A methionine sits in a loop at one end of the binding site on a bacterial YCII-related domain-containing protein, offering a flexible, nonpolar side chain to a partner. From there the site runs along a helix and across neighbouring strand residues. The binder is a 64-residue minibinder that meets this surface with two helices. Every structure and effect on binding described here is a prediction model's guess, presumably a reasonable one, and none has been measured.

Target sequence: MRFMVMVKATKESEAGEMPSEELLAAMGAYNQELIDAGIMQAGEGLHPSSRGARVTFSGSSRTVTDGPFAETRELVAGYWIWEVESLEKAIEWVKRCPNPMTGDSDIEIRQIFTAEDFGAEFTPELREQEERQRAQMATGKPQ

Starting binder: SPPDTREQLERKLRIYKNFFAMYMGWYGRSVERGKSLRLQRRLFAFAEMNLDFIIETLEKLAAQ

A model of the two together, with the target as the first chain:
Amino acid sequence: MRFMVMVKATKESEAGEMPSEELLAAMGAYNQELIDAGIMQAGEGLHPSSRGARVTFSGSSRTVTDGPFAETRELVAGYWIWEVESLEKAIEWVKRCPNPMTGDSDIEIRQIFTAEDFGAEFTPELREQEERQRAQMATGKPQ
Amino acid sequence: SPPDTREQLERKLRIYKNFFAMYMGWYGRSVERGKSLRLQRRLFAFAEMNLDFIIETLEKLAAQ
């Protein structure tokens, strides 16, 4: 099963506060455990929402709203893509994580769709294209 | 433990490249914001560690 595992933002991370040396070391060790276990498929840190934008779709309308955004705990500061057996296993691994933020924080876990979740509309041609795109991403196309 | 497959090595390479870029970004910002030299050196050391992992992973890929 594949999961998007999201480190939710805090007031401090949205203000652009840098992590402490101690936090960097603890998270580095945890990330290495995830890599060695074959769990981590991807991982990225995000800039504060002040560097972001939203595009709102309403009928034919497309409205751009620049950051920062309200509802800080609904924002994402970083994420992983994990391959684990189940949600229960993903939760067990998340509980082992050092607190990724300076204060109280949340990690949100969401299961990623598979080809089978799209049903019969997912043709052989679309499956082959998705497999090719996935293989291209696995080779680390940037750089 | 068993040796990594080509696919596993390619995945690790992408992850280490992303972490290298992230730590280099944090390092650059720490210099701009006048953070302590201790923090600046630690961020650079984490970037170097990921660069070493990139090199090691590339060597393993070349040996296949």
């Amino acid at each position: 099963m594949r999961f998007m595992v999201m480190v939710k933002a805090t007031k401090e991370s949205e203000a652009g506060e840098m992590p402490s040396e101690e936090l960097l070391a603890a998270m580095g060790a945890y990330n290495q455990e995830l890599i060695d276990a074959g769990i981590m498929q991807a991982g990225e840190g995000l800039h504060p929402s002040s560097r972001g934008a939203r595009v709102t779709f309403s009928g034919s309308s497309r409205t751009v709203t620049d950051g920062p955004f309200a509802e800080t705990r609904e924002l994402v500061a970083g994420y992983w893509i994990w391959e684990v057996e189940s949600l229960e296993k993903a939760i067990e691994w998340v509980k082992r994580c050092p607190n990724p933020m300076t204060g109280d924080s949340d990690i949100e876990i969401r299961q990623i769709f598979t080809a089978e979740d799209f049903g019969a509309e997912f043709t052989p041609e679309l499956r082959e294209q998705e497999e090719r795109q996935r293989a291209q991403m696995a080779t680390g196309k940037p750089q | 433990s068993p040796p990594d497959t080509r696919e596993q090595l390619e995945r690790k390479l992408r992850i280490y490249k992303n972490f290298f870029a992230m730590y280099m970004g944090w390092y650059g910002r720490s210099v701009e914001r006048g953070k302590s030299l201790r923090l600046q050196r630690r961020l650079f050391a984490f970037a170097e560690m990921n660069l070493d992992f990139i090199i090691e992973t590339l060597e393993k890929l070349a040996a296949q």

At the start, the binder's first helix reaches from target I35 and Q41 to the loop methionine, M18. Its second helix lies against target E21, L24 and A25. Each mutant is compared with the parent, meaning the best design so far.

## Mutant 1: F53K

F53K is predicted to strengthen binding. Both side chains at this second-helix position only graze target Q32, and binder R38 loses its salt bridge to target E21, so the contacts do not explain the gain. Lysine may simply suit an exposed position better. The change is kept.

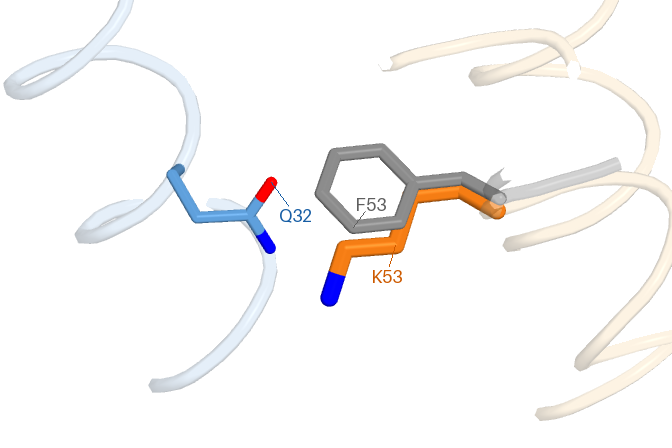
F53K beside target Q32, with the old side chain in gray, the new one in orange and target residues in blue. Each close-up shows one of several predicted models, with close polar atoms joined by dashes; the discussion ignores those that don't recur across predictions.

## Mutant 2: K35R

With K35R, predicted affinity falls. Lysine and arginine both rest against target M18 from the binder's loop, and both are positive, leaving no evident cause. The parent keeps K35.

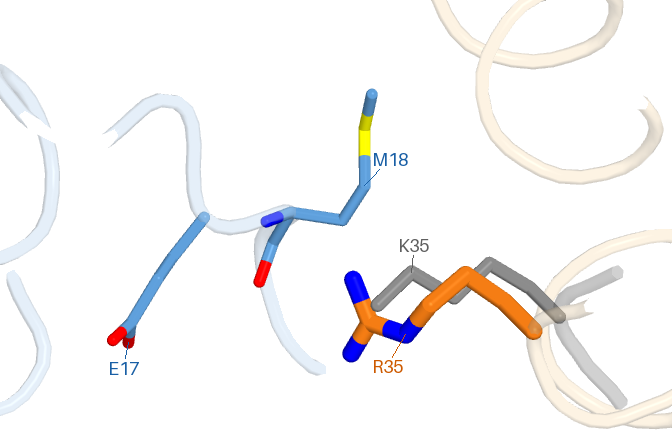
K35R with target E17 and M18.

## Mutant 3: Y16I

Y16I is predicted to weaken binding greatly. The first-helix tyrosine hydrogen-bonds to target Q32 and lies against target I35, whereas the mutant cannot be placed reliably on the target. Isoleucine lacks both the hydroxyl and the reach, which probably explains the loss. Y16 stays.

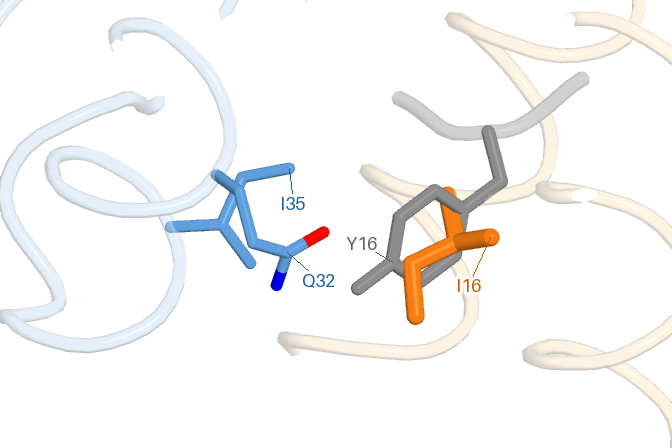
Y16I with target Q32 and I35.

## Mutant 4: R11E

R11E scores far below the parent and is dropped. Arginine, in the first helix, leans on target Q41; with glutamate, the model finds no convincing arrangement of the complex. The shorter side chain, the reversed charge or both may be responsible.

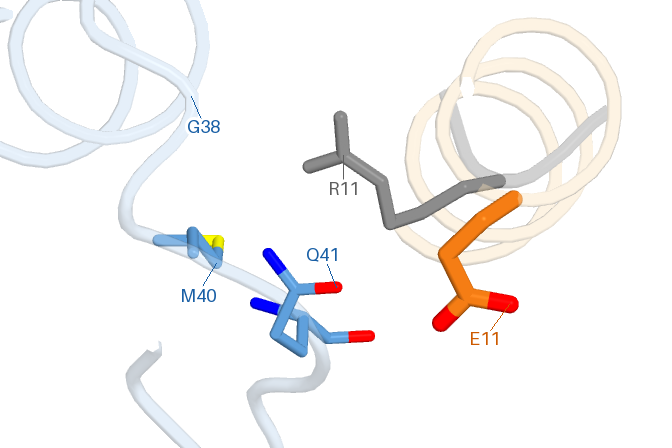
R11E with target G38, M40 and Q41.

## Mutant 5: M22L + R29W

M22L + R29W is predicted to diminish binding sharply. In the parent's first helix, M22 brushes target G45, and R29 brushes target M18 and H47. The mutant's placement is uncertain. Branching at 22 or bulk at 29 could obstruct the fit, but their effects cannot be separated. Neither is kept.

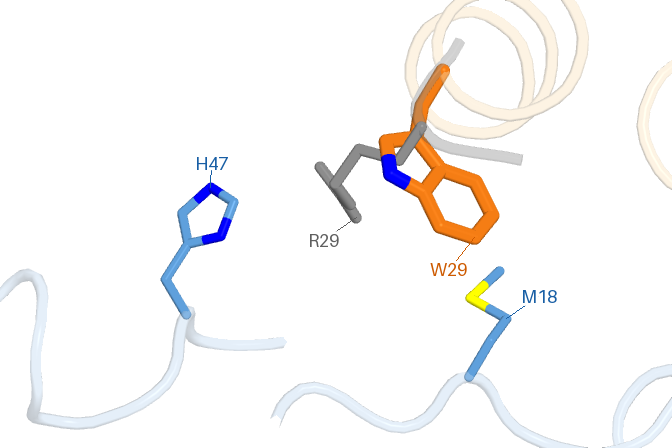
R29W with target M18 and H47.

## Mutant 6: R11Q + K17M

The R11Q + K17M mutant is less likely to bind, by the model. Glutamine keeps contact with target Q41 and hydrogen-bonds to it, but binder Y16 loses its bond to target Q32. Position 17, also in the first helix, makes no lasting contact in either form. The lost bond or the removal of positive charge may matter, though neither change can be singled out. The parent stands.

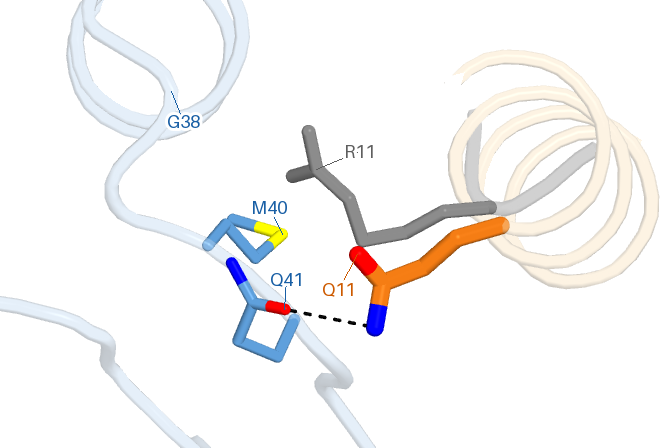
R11Q with target G38, M40 and Q41.

## Mutant 7: R14V + L39V

Predicted affinity falls with R14V + L39V. In the first helix, R14 touches target A138; in the second, L39 skims target P19, S20, E21 and L24. Neither valine stays in touch with the target, suggesting that one or both are too short. The pair is discarded.

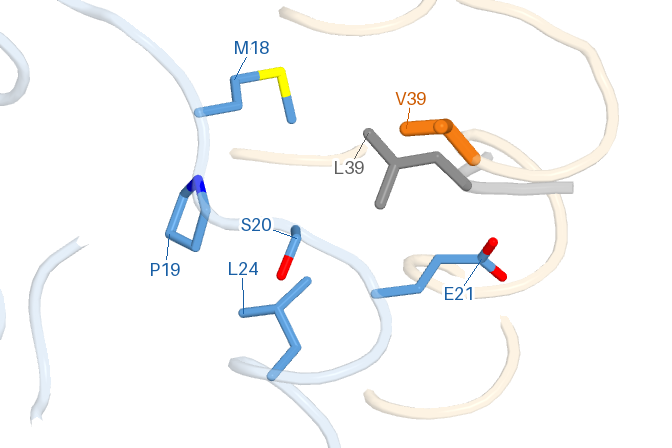
L39V with target M18, P19, S20, E21 and L24.

## Mutant 8: I15V + K17Q

I15V + K17Q scores far below the parent. Binder I15, in the first helix, nestles among target I35, M40 and Q41, while K17 has no consistent partner. The mutant yields no dependable complex. Valine may underfill the patch, although the accompanying change prevents a firm assignment. Both are set aside.

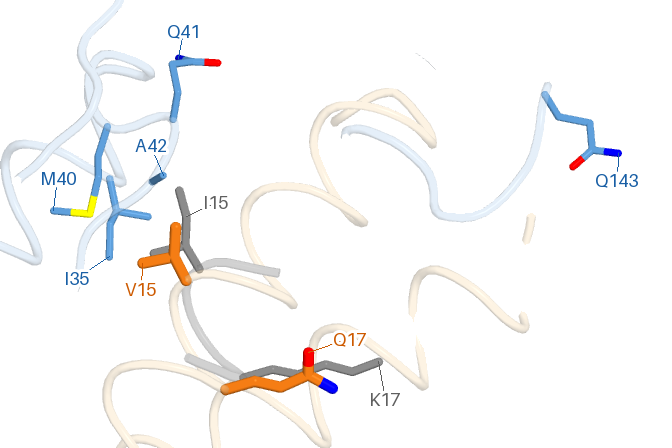
I15V + K17Q with target I35, M40, Q41, A42 and Q143.

## Mutant 9: F46Q

F46Q is predicted to boost binding. The second-helix phenylalanine lies over target L24 and A25, whereas glutamine hydrogen-bonds to the L24 backbone. Binder L39 also gains contact with target M18, and binder R42 with target L24. A slimmer side chain may let this helix settle more favorably. F46Q joins F53K in the parent.

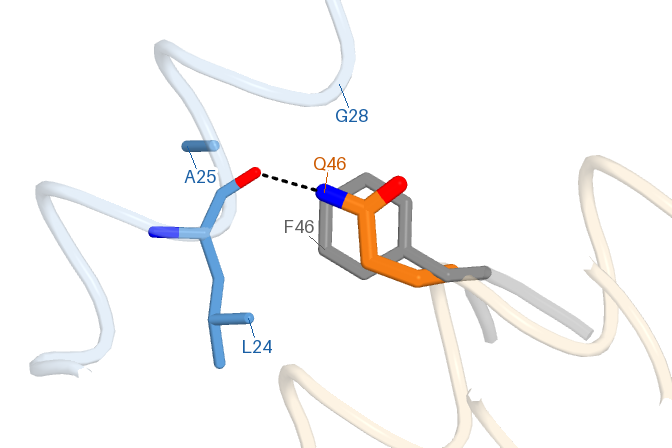
F46Q with target L24, A25 and G28.

## Mutant 10: L43I

L43I leaves predicted affinity about the same. Either isomer meets target L24 from the second helix. Binder R42 gains a salt bridge to target E21, perhaps offsetting the loss of the Q46 hydrogen bond and of binder L39's contact with target M18. The parent retains leucine.

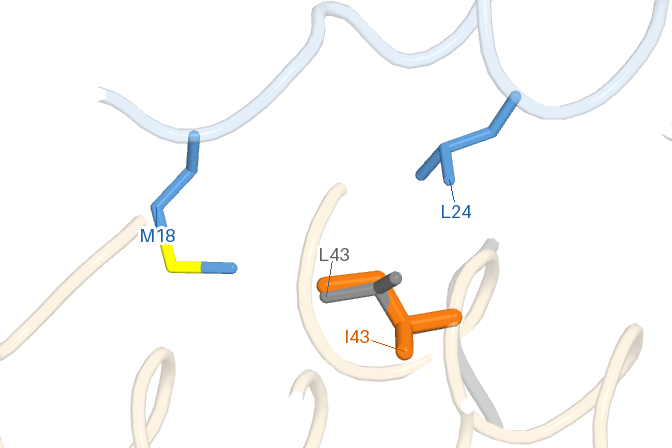
L43I with target M18 and L24.

## Mutant 11: W26Y

W26Y is predicted to weaken binding substantially. The first-helix tryptophan covers target P19 and L24; tyrosine covers M18 and P19 instead, and binder Q46 loses its hydrogen bond. The larger indole ring may better fill the space between the target's loop and helix. W26 remains.

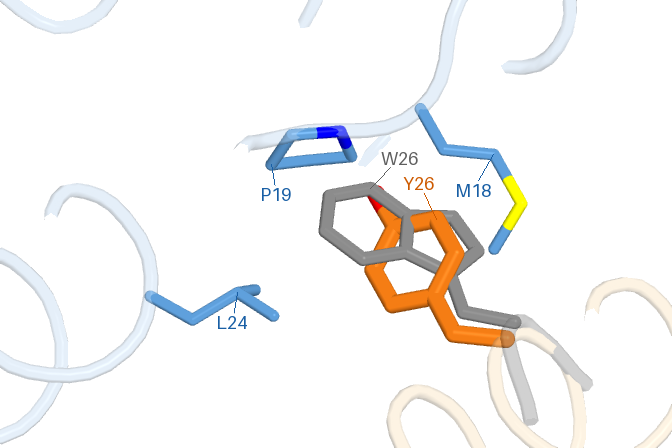
W26Y with target M18, P19 and L24.

## Mutant 12: E7V

E7V scores roughly level with the parent and is not adopted. The glutamate, early in the first helix, has no regular target contact, and valine only just reaches target A138. Binder R42 picks up contact with target A25, to no clear benefit. Position 7 appears peripheral.

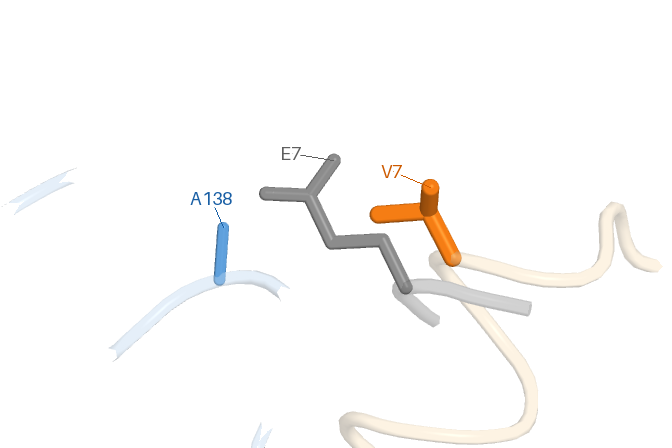
E7V with target A138.

## Mutant 13: R11E

When R11E is made in the parent carrying F46Q, predicted affinity again falls steeply. This time glutamate is seen touching target Q41, but without arginine's hydrogen bond; binder Q46 also loses its bond. The repeated result suggests that position 11 favors a long, positive hydrogen-bond donor. R11 is retained.

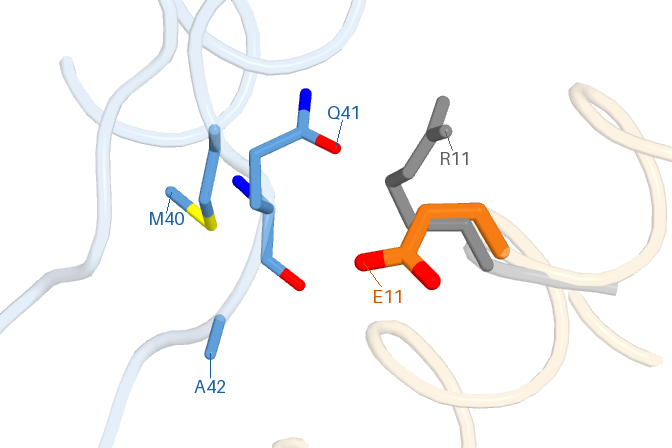
R11E with target M40, Q41 and A42.

## Mutant 14: R42H

By the model, R42H is much less likely to bind. Histidine keeps this second-helix arginine's contacts with target E21 and L24 and adds A25, but binder L39 leaves target M18 and the Q46 hydrogen bond disappears. L43I tolerates those same losses, so they are an incomplete explanation. A rigid ring may sit awkwardly against the target helix. The parent is unchanged.

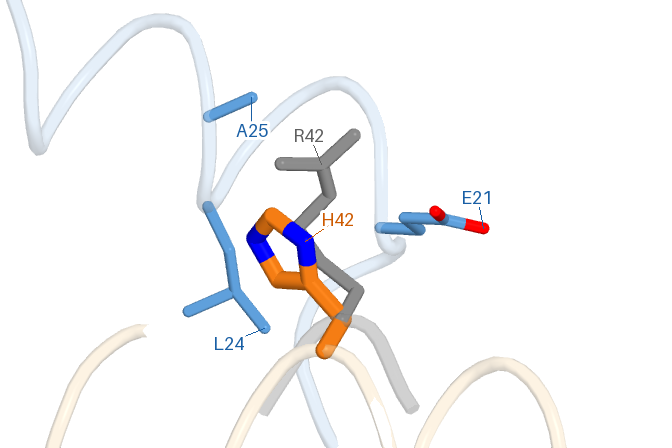
R42H with target E21, L24 and A25.

## Mutant 15: K35M

K35M makes little difference to predicted binding. In this parent the loop lysine hardly reaches target M18, while methionine rests against it, and binder R42 gains a salt bridge to target E21. The added contacts bring no clear advantage, and K35 stays.

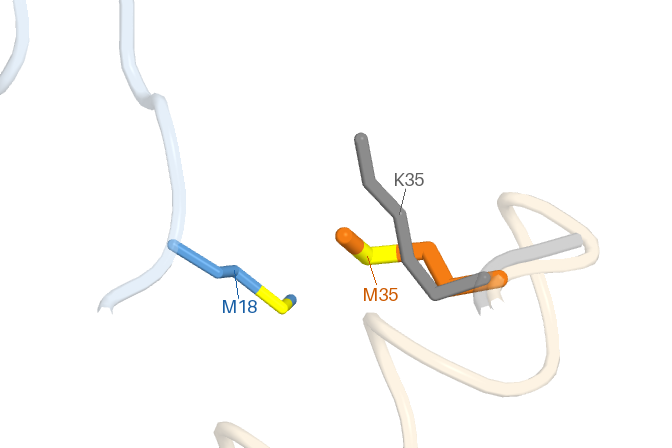
K35M with target M18.

## Mutant 16: R29M + R42A

R29M + R42A is predicted to strengthen binding. Binder R29 lies near the like charge of target R51; methionine removes that charge and fits against target M18 and H47. Alanine at 42 still touches target E21 but gives up L24, while binder Q46 trades its hydrogen bond for packing against that leucine. Relief of repulsion and better loop packing are plausible causes, but neither change is tested alone. Both enter the parent.

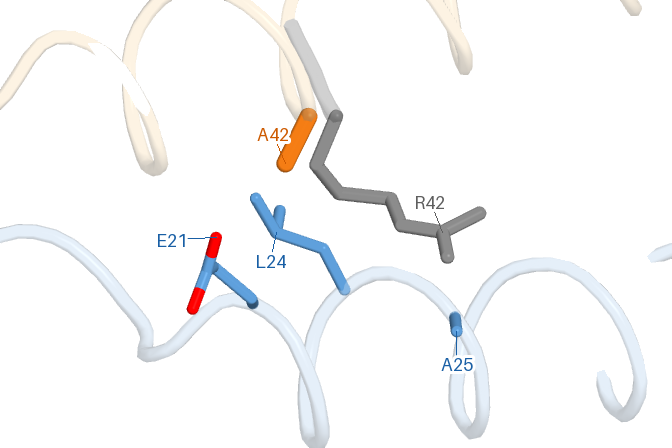
R42A with target E21, L24 and A25.

## Mutant 17: I15W

I15W is predicted to diminish binding severely. Isoleucine fits against target I35, M40 and Q41, but the tryptophan mutant has no trustworthy placement. The indole is probably too large for this spot, and I15 is kept.

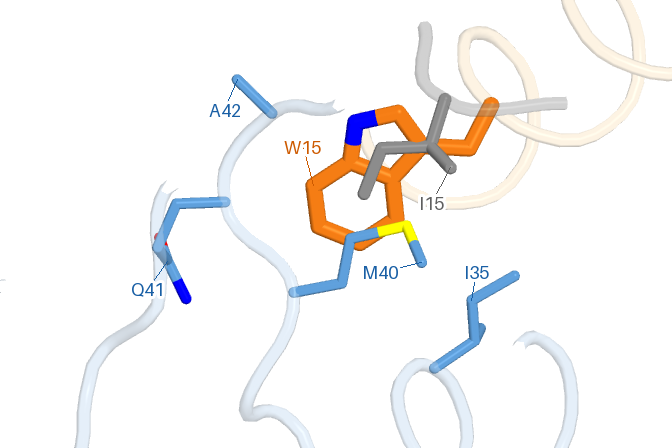
I15W with target I35, M40, Q41 and A42.

## The design and its target

The best design carries R29M + R42A + F46Q + F53K. It scores far above the starting binder, and its interface is predicted with confidence.

Final binder: SPPDTREQLERKLRIYKNFFAMYMGWYGMSVERGKSLRLQRALFAQAEMNLDKIIETLEKLAAQ

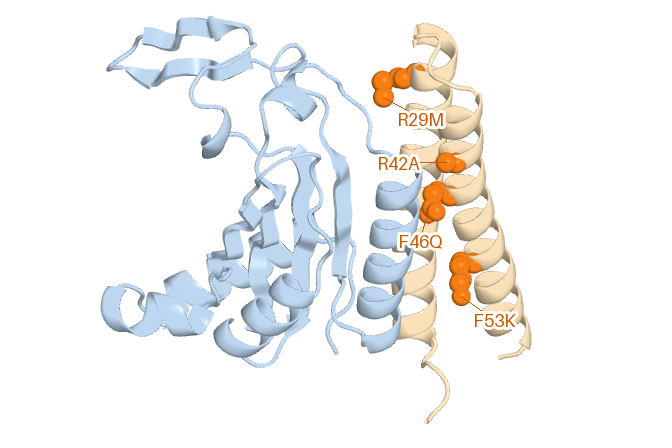
The whole final complex, with the target in pale blue, the binder in pale orange and side chains that differ from the start as orange spheres.

The predictions favor a first helix that combines closely fitted nonpolar side chains with hydrogen bonds. Binder R11 bonds to target Q41, Y16 bonds to target Q32, and a medium-sized I15 fits among target I35, M40 and Q41. Binder K12 and F19 add packing, and N18 bonds to target E44, though these positions are not varied.

Around target M18 and P19, the favored binder has a large aromatic at 26, an uncharged methionine at 29 and leucine at 39, supported by the untested S30 and R33. Facing target E21 and L24, it has leucine or isoleucine at 43, glutamine at 46 and, at least alongside M29, alanine at 42. At the edge, lysine is preferred to phenylalanine at 53.

The clearest things to avoid in the binder, by these predictions, are glutamate at 11, tryptophan at 15, isoleucine at 16, the smaller tyrosine ring at 26 and histidine at 42, with a lesser penalty for arginine at 35. Valine at 14, 15 or 39, leucine at 22 and tryptophan at 29 are also suspect, although each appears only in a paired change.